# Mutations in a nanobody directed at a RelE/ParE family toxin

A helical tyrosine, offering both a ring to pack against and a hydroxyl for hydrogen bonding, marked one edge of the modelled binding site on the target, a bacterial RelE/ParE family toxin of a type II toxin-antitoxin system. The binder was a nanobody (VHH) of 124 residues. All structures were computed, and each effect came from comparing predicted interfaces, not from measurement.

Target sequence: MAYKIEWDIRAYRELKEINNKDAVRILNAVNKLYKQPYVSGEPLEGKFKGKYRMRVGDYRVIYWVKEDEKTVYIISVGHRKDIYR

Starting nanobody: QVQLVESGGGLVQAGDSLRLACAASGITVSRSTIGWFRQAPGKEREYIARIIWFLDLTYYADSVKGRYTISRDNAKNTAYLQMNSLKPEDTANYYCAAHRGLYIGDDEDFFDYWGQGTQVTVSS

The two are predicted to dock like this:
């Protein structure tokens, strides 16, 4: 019961701007989304309703789960202060 | 249609080196995670190495660490496994496998495409 993970091009670019050590930590955490996307993060409210946030140290991963496609879309990755802009 | 074709296997003596190649078509090595696995007779298939296109991250199973080196040549759409200091216990059928995208784990269930394997036999 595994999901696919797709990265929005913006999220890829954001990951590349993060130092290598932290980028690897984020990628290791994202591995949890292949099997457990609903419990690995927390649902967001308001205008971001329907999206999820996963915390990795000072970083946040914003993602969307399309259950019909069994796909997790990584929308953005960034430092907690920057991710909501 | 994705195809992975391993080559470079054979019969060698203990202590020898061998380089395996995994030529890919229908999938781009430069945007994929490539793994090598092996299966000895009567044993379960075991993970041995992987290379992730992001930052060219490489990982190795403890059983081969320090002796094997995974690499890739994006122009040839090919991954390689350099095997040094071979031992009789390295005798196995060696498979390359691929995940289209950015998977950095070693669970074979996330490798969607598999080659047919190439036999490596190490005599004492």
């Amino acid at each position: 019961m595994a999901y696919k993970i797709e990265w929005d091009i913006r999220a890829y670019r954001e990951l590349k701007e993060i130092n290598n050590k932290d980028a690897v930590r984020i990628l290791n955490a994202v591995n949890k989304l292949y099997k457990q996307p609903y419990v690995s993060g927390e649902p967001l409210e308001g205008k971001f309703k329907g999206k999820y946030r996963m915390r990795v140290g000072d970083y946040r991963v914003i993602y969307w789960v399309k259950e019909d496609e069994k796909t997790v879309y990584i929308i953005s990755v960034g430092h907690r202060k920057d991710i909501y802009r | 249609q994705v195809q992975l074709v391993e080559s470079g296997g054979g019969l060698v003596q203990a202590g020898d080196s061998l380089r395996l190649a995994c030529a890919a078509s229908g999938i781009t090595v430069s945007r994929s995670t490539i793994g090598w696995f092996r299966q000895a007779p009567g044993k379960e298939r075991e993970y041995i190495a992987r290379i992730i296109w992001f930052l060219d991250l490489t990982y190795y199973a403890d059983s081969v660490k320090g002796r094997y080196t995974i690499s890739r040549d994006n122009a040839k759409n090919t991954a390689y496994l350099q095997m040094n200091s071979l031992k009789p216990e390295d005798t196995a059928n060696y498979y390359c496998a691929a995940h289209r995208g950015l998977y950095i784990g070693d669970d074979e269930d996330f490798f969607d495409y598999w080659g047919q394997g190439t036999q490596v036999t190490v005599s004492s």

Numbering is sequential along each chain and follows no antibody scheme. In the starting model that tyrosine, target Tyr34, met His99, Tyr103 and Phe110 of the nanobody's third binding loop, CDR3. The second loop, CDR2, lay against the toxin's helical surface between Tyr12 and Leu27.

## Design 1: F54M/L102P

For the F54M/L102P variant, predicted binding to the toxin improved. In CDR3, Leu102 had touched target Trp7 and Leu27; proline kept both and added Tyr12 and Leu15. In CDR2, Phe54 had rested on target Leu15, Lys16, Ala23 and Leu27, whereas methionine turned to Tyr12. Binder Trp53 and Leu55 lost their packing, and Asp107 lost its salt bridge to target Lys35.

Proline's compact ring may have suited this hydrophobic patch while stiffening the loop, although neither mutation was tested alone. Both were carried forward.

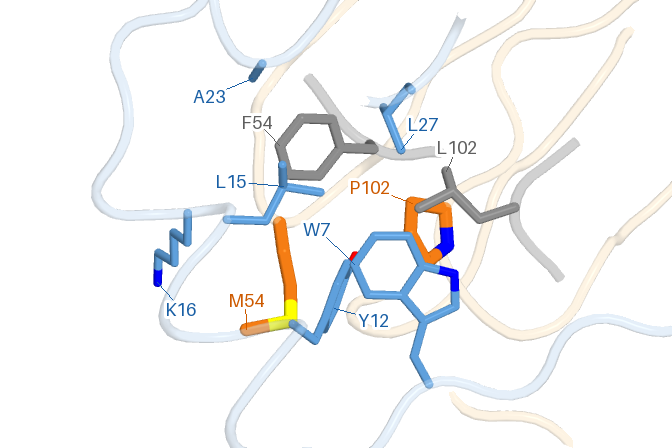
F54M/L102P near target Trp7, Tyr12, Leu15 and Leu27, with old side chains in gray, new ones in orange and target residues in blue. Throughout, dashed lines are the polar contacts of just the one model drawn; the text goes by what most predictions agree on, which may be fewer bonds.

## Design 2: M54L/F110A

M54L/F110A yielded a binder predicted to be about equivalent to the best design so far. Leu54 kept methionine's contact with target Tyr12 and also reached Leu15 and Lys16. Phe110 had covered target Ala2 and Tyr34, but alanine only grazed Tyr34, while binder Ile104 picked up target Val24. Either the ring at 110 was dispensable or the added packing offset its loss. Neither mutation was kept.

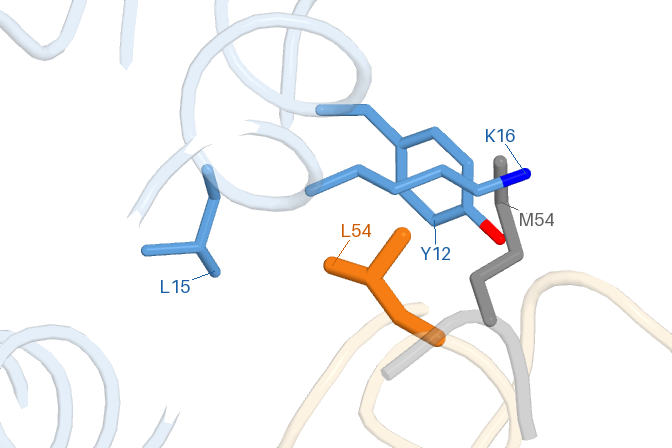
M54L beside target Tyr12, Leu15 and Lys16.

## Design 3: L57A/G105S

The predicted effect of L57A/G105S on affinity was strongly detrimental. Leu57 in CDR2 had lain against target Asn20 and Val24, and Gly105 in CDR3 had just reached Asn31. The variant could not be placed reliably, leaving its contacts unknown. Alanine may have removed useful nonpolar surface, or serine may have disturbed a turn that needed glycine. The pair was discarded.

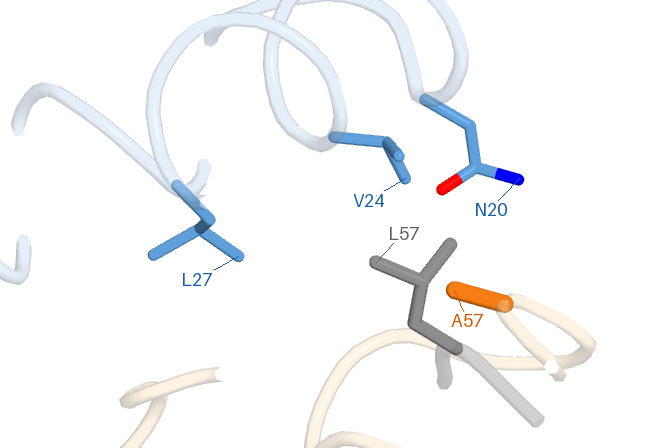
L57A with target Asn20, Val24 and Leu27.

## Design 4: G105L/F110N

When the binder was modified by G105L/F110N, its computed affinity fell sharply. No dependable complex emerged to show what replaced the light contact of Gly105 with target Asn31, or the packing of Phe110 on Ala2 and Tyr34. Because design 2 had tolerated removal of the ring at 110, crowding at 105 was a plausible cause, though polar asparagine could also have contributed. Both mutations were dropped.

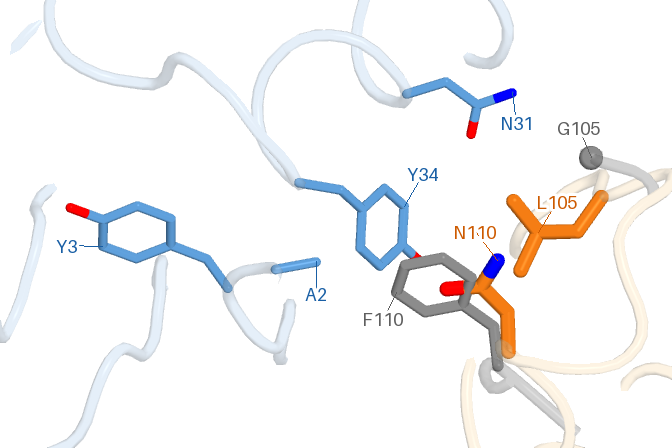
G105L/F110N laid onto the earlier design's pose, near target Ala2, Tyr3, Asn31 and Tyr34.

## Design 5: M54F/F110Y

Predicted affinity after M54F/F110Y stood roughly level with that of the best design so far. The restored Phe54 touched target Lys16 in addition to Tyr12, and Tyr110 met Ala2 and Tyr34 as phenylalanine had. Binder Gly101 gained a backbone hydrogen bond to target Tyr12, and Ile104 reached Val24, without evident benefit. Position 54 thus appeared to accept several sizeable hydrophobic side chains. The mutations were not retained.

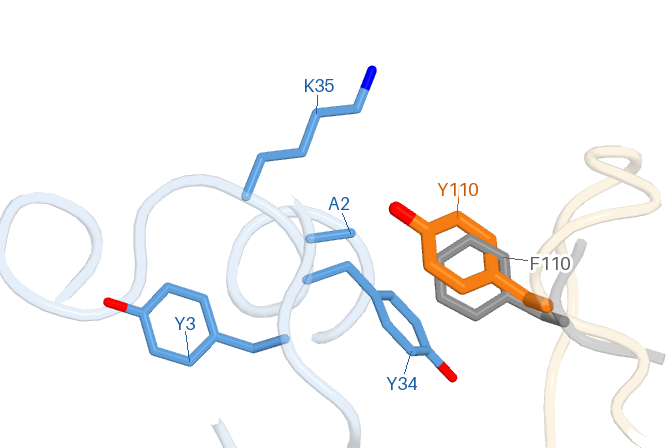
F110Y beside target Ala2, Tyr3, Tyr34 and Lys35.

## Design 6: L57V/Y103F

For the L57V/Y103F variant, modelled binding deteriorated. Leu57 had contacted target Asn20 and Val24, and Tyr103 had leaned on Tyr34, but the new arrangement was too uncertain to interpret. Valine shortened the reach of position 57 and phenylalanine removed a hydroxyl from 103; either conservative change might have mattered. Neither was adopted.

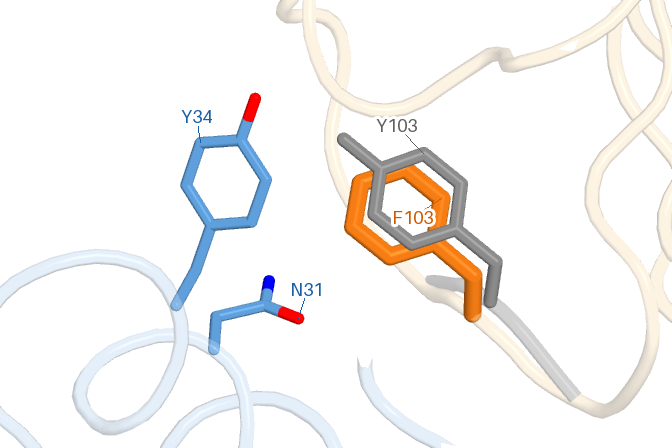
Y103F near target Asn31 and Tyr34.

## Design 7: S32Y/F110V

S32Y/F110V yielded a binder predicted to be much tighter. Ser32 in CDR1 had made no consistent contact, and tyrosine there only brushed target Tyr12. Val110 stayed on target Tyr34 and exchanged Ala2 for Met1, while binder Ile104 gained Val24.

These modest shifts did not explain so large a gain. Tyrosine may have braced the neighbouring loops, or valine may have fitted more neatly beside the toxin's N terminus. The mutations were carried forward together.

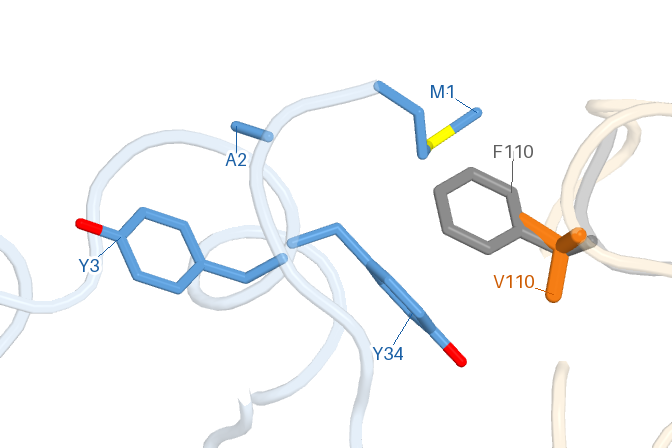
F110V with target Met1, Ala2, Tyr3 and Tyr34.

## Design 8: L57F/P102V

The expected effect of L57F/P102V on affinity was severely detrimental. Pro102 had nestled among target Trp7, Tyr12, Leu15 and Leu27, with Leu57 against Asn20 and Val24; the variant had no trustworthy placement. Valine is close to proline in size but lacks its backbone constraint, so loop shape may have suffered. Phenylalanine might equally have been too bulky at 57. Both were set aside.

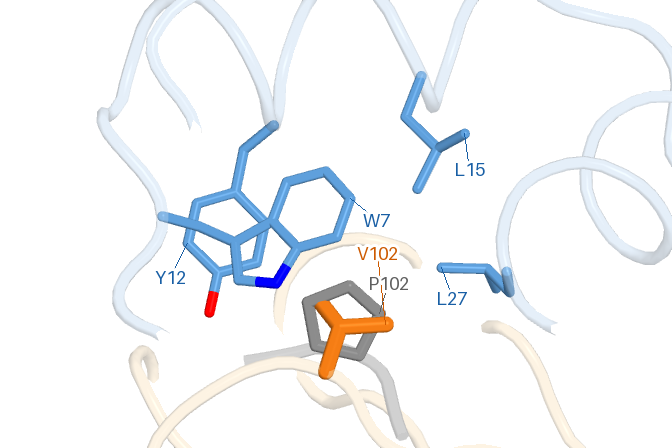
P102V among target Trp7, Tyr12, Leu15 and Leu27.

## Design 9: I104V/D107W

With CDR3 modified by I104V/D107W, predicted affinity rose. Valine at 104 gave up isoleucine's contact with target Val24 but held Leu27 and Asn28. Asp107, by then touching only target Met1, became a tryptophan lying against Tyr34 and Lys35. Binder His99 also regained packing on target Tyr34, as did Tyr103 on Asn31.

A broad indole can cover both a tyrosine ring and the aliphatic stem of a lysine, and the smaller valine may have let the loop settle. Their contributions were not separated, and both entered the best design so far.

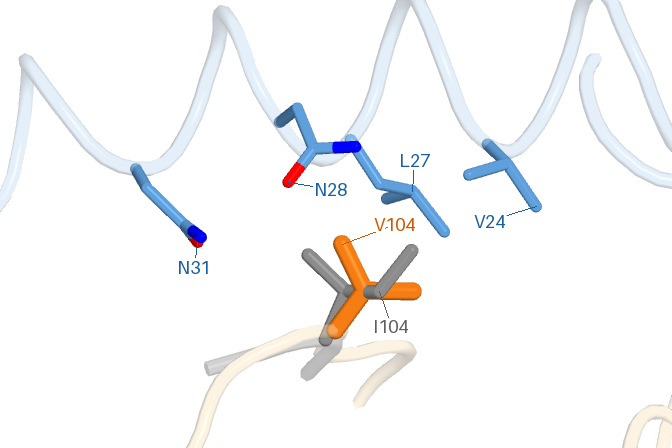
I104V against target Val24, Leu27, Asn28 and Asn31.

## Design 10: L57M/V104Y

Computed affinity after L57M/V104Y stood below that of the best design so far. Met57 added target Val24 to leucine's contact with Asn20. Tyr104 kept target Leu27, traded Asn28 for Val24 and formed a backbone hydrogen bond to Asn31, which binder Trp107 now touched as well. The added contacts did not account for the decline; methionine's flexibility or tyrosine's bulk may have carried a cost. The pair was rejected.

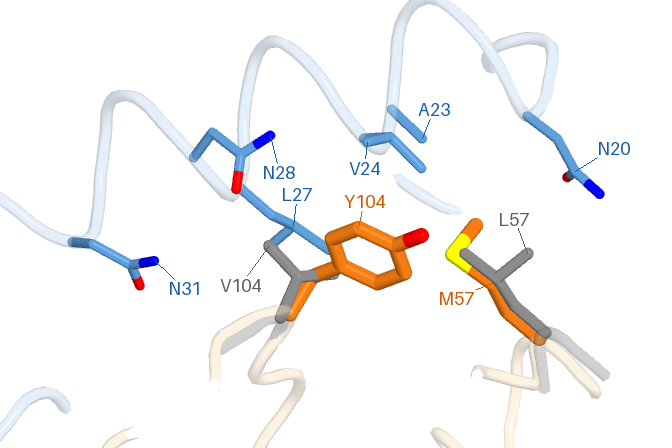
L57M/V104Y along target Asn20, Val24, Leu27, Asn28 and Asn31.

## Design 11: V104L/W107L

For the V104L/W107L variant, predicted binding deteriorated markedly. Leu104 retained target Leu27 and Asn28 and added Val24, but Leu107 made no lasting contact where tryptophan had covered Tyr34 and Lys35. Binder His99 and Tyr103 lost their packing on target Tyr34 and Asn31, respectively. This largely reversed the contact changes of design 9, supporting the pairing of a small residue at 104 with a large ring at 107. Val104 and Trp107 stayed.

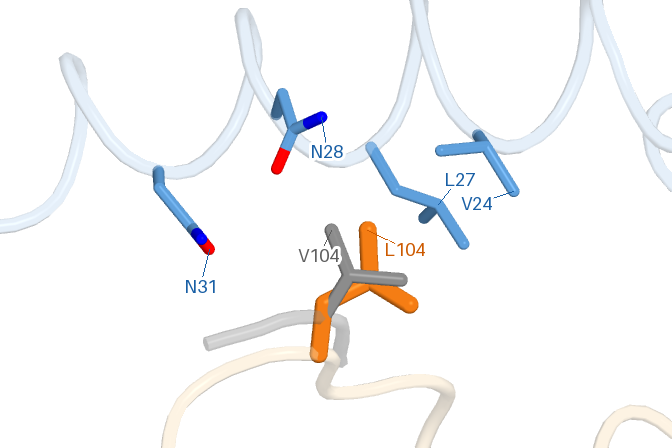
V104L beside target Val24, Leu27, Asn28 and Asn31.

## Design 12: L55S/G101V

L55S/G101V yielded a binder expected to be far looser. Leu55 in CDR2 had come to rest on target Leu15 and Lys16, and Gly101 in CDR3 had skimmed Trp7 and Tyr12. The variant's position on the toxin was unresolved. Serine may have sacrificed hydrophobic packing, and valine may have lacked room beside the target's aromatic rings. Neither was kept.

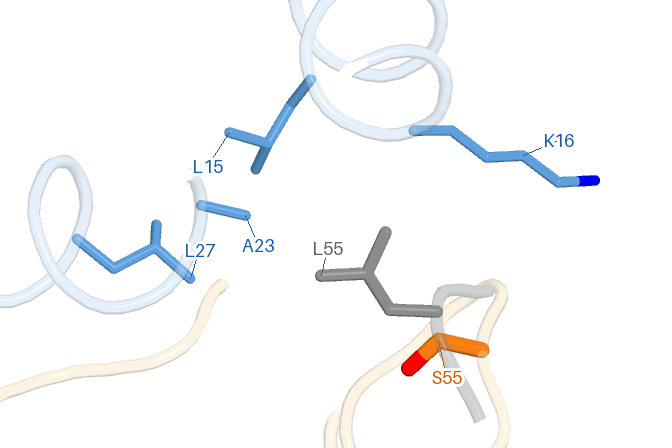
L55S laid onto the earlier design's pose, near target Leu15, Lys16, Ala23 and Leu27.

## Design 13: D109Y/V110M

The modelled effect of D109Y/V110M on affinity was highly detrimental. Asp109 in CDR3 had no steady partner on the toxin, and tyrosine there scarcely reached Lys35. Met110 contacted target Tyr34, as valine had. The contacts offered little explanation, though aspartate might have supported the loop's conformation or complemented nearby positive charge. Both mutations were discarded.

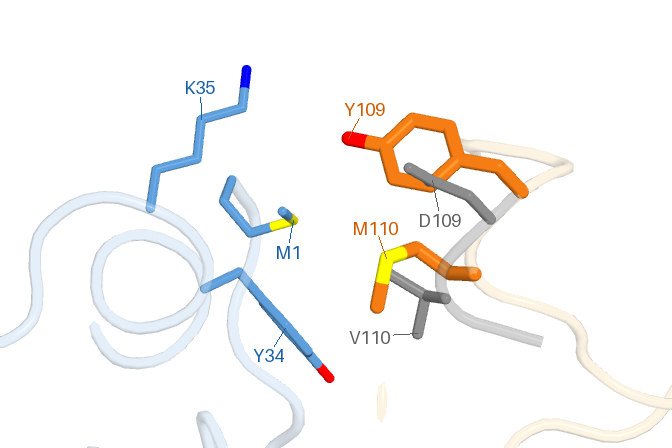
D109Y/V110M near target Met1, Tyr34 and Lys35.

## Design 14: L55Q/D109W

When L55Q/D109W was introduced, predicted affinity fell steeply. Gln55 lost leucine's hold on target Leu15 and Lys16, while binder Trp53 moved onto those residues and Tyr12. At 109, where aspartate had been unengaged, tryptophan met target Ala2 and Tyr34. Binder Met54 no longer packed against target Tyr12, nor His99 against Tyr34. The new contacts seemed to displace more useful ones in both loops, and the pair was dropped.

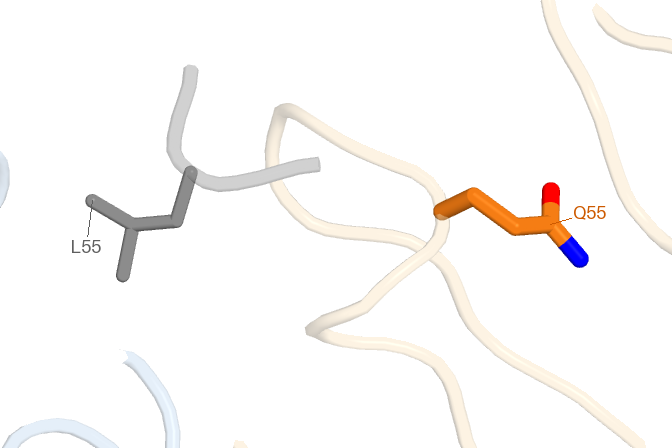
L55Q, with the old binder laid onto the new pose and no target residue near enough to be drawn.

## Design 15: R31S/G101L

Expected affinity after R31S/G101L stood far below that of the best design so far. Arg31 in CDR1 had lain against target Ile9, and Gly101 had lightly touched Trp7 and Tyr12; the new complex was too uncertain to assign contacts. As in design 12, a side chain at 101 may have been hard to accommodate, although shortening Arg31 could also have mattered. Neither mutation was retained.

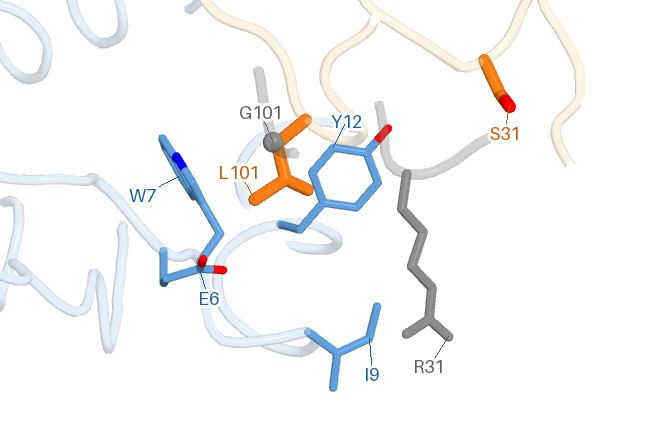
R31S/G101L with target Glu6, Trp7, Ile9 and Tyr12.

## Design 16: S30N/L55F

For the S30N/L55F variant, predicted binding was essentially unchanged. Asn30 in CDR1, like serine, only grazed target Tyr12. Phe55 preserved leucine's contacts with target Leu15 and Lys16 and extended to Tyr12. Alongside the serine and glutamine variants, this suggested that hydrophobicity mattered more than exact shape at 55. The mutations were not carried forward.

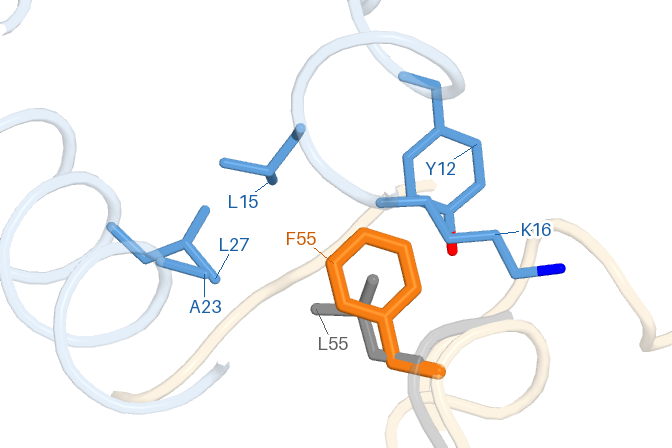
L55F near target Tyr12, Leu15, Lys16, Ala23 and Leu27.

## Final design: S32Y/F54M/L102P/I104V/D107W/F110V

Design 9, which included the mutations of designs 1 and 7, was the best overall. Its interface was confidently modelled, and its predicted binding far exceeded that of the starting nanobody.

Final sequence: QVQLVESGGGLVQAGDSLRLACAASGITVSRYTIGWFRQAPGKEREYIARIIWMLDLTYYADSVKGRYTISRDNAKNTAYLQMNSLKPEDTANYYCAAHRGPYVGDWEDVFDYWGQGTQVTVSS

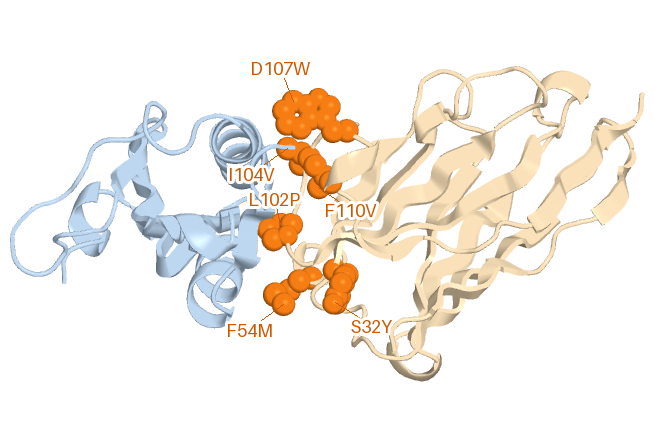
The final complex, with the toxin in pale blue, the nanobody in pale orange and side chains differing from the start as orange spheres.

## What the predictions favored

CDR3 carried most of the modelled interface. The predictions favored a compact, rigid Pro102 in the patch formed by target Trp7, Tyr12, Leu15 and Leu27, and a small hydrophobic Val104 against Leu27 and Asn28. Around target Tyr34 they favored a hydrogen-bonding His99, aromatic Tyr103 and Trp107, and a short, branched Val110. Binder Arg100, never varied, formed a salt bridge with target Glu6. In CDR1, Arg31 rested on target Ile9, and Tyr32 accompanied a large gain despite little direct contact.

In CDR2, the preference was for hydrophobic side chains: methionine, leucine or phenylalanine at 54 near target Tyr12, leucine or phenylalanine at 55 on Leu15 and Lys16, and leucine at 57 beside Asn20.

Because mutations came in pairs, these preferences remained inferences. With that caveat, the predictions argued against replacing binder Leu57, Gly101, Pro102 or Gly105, making position 55 polar, enlarging Val104, shrinking Trp107 or placing an aromatic residue at 109.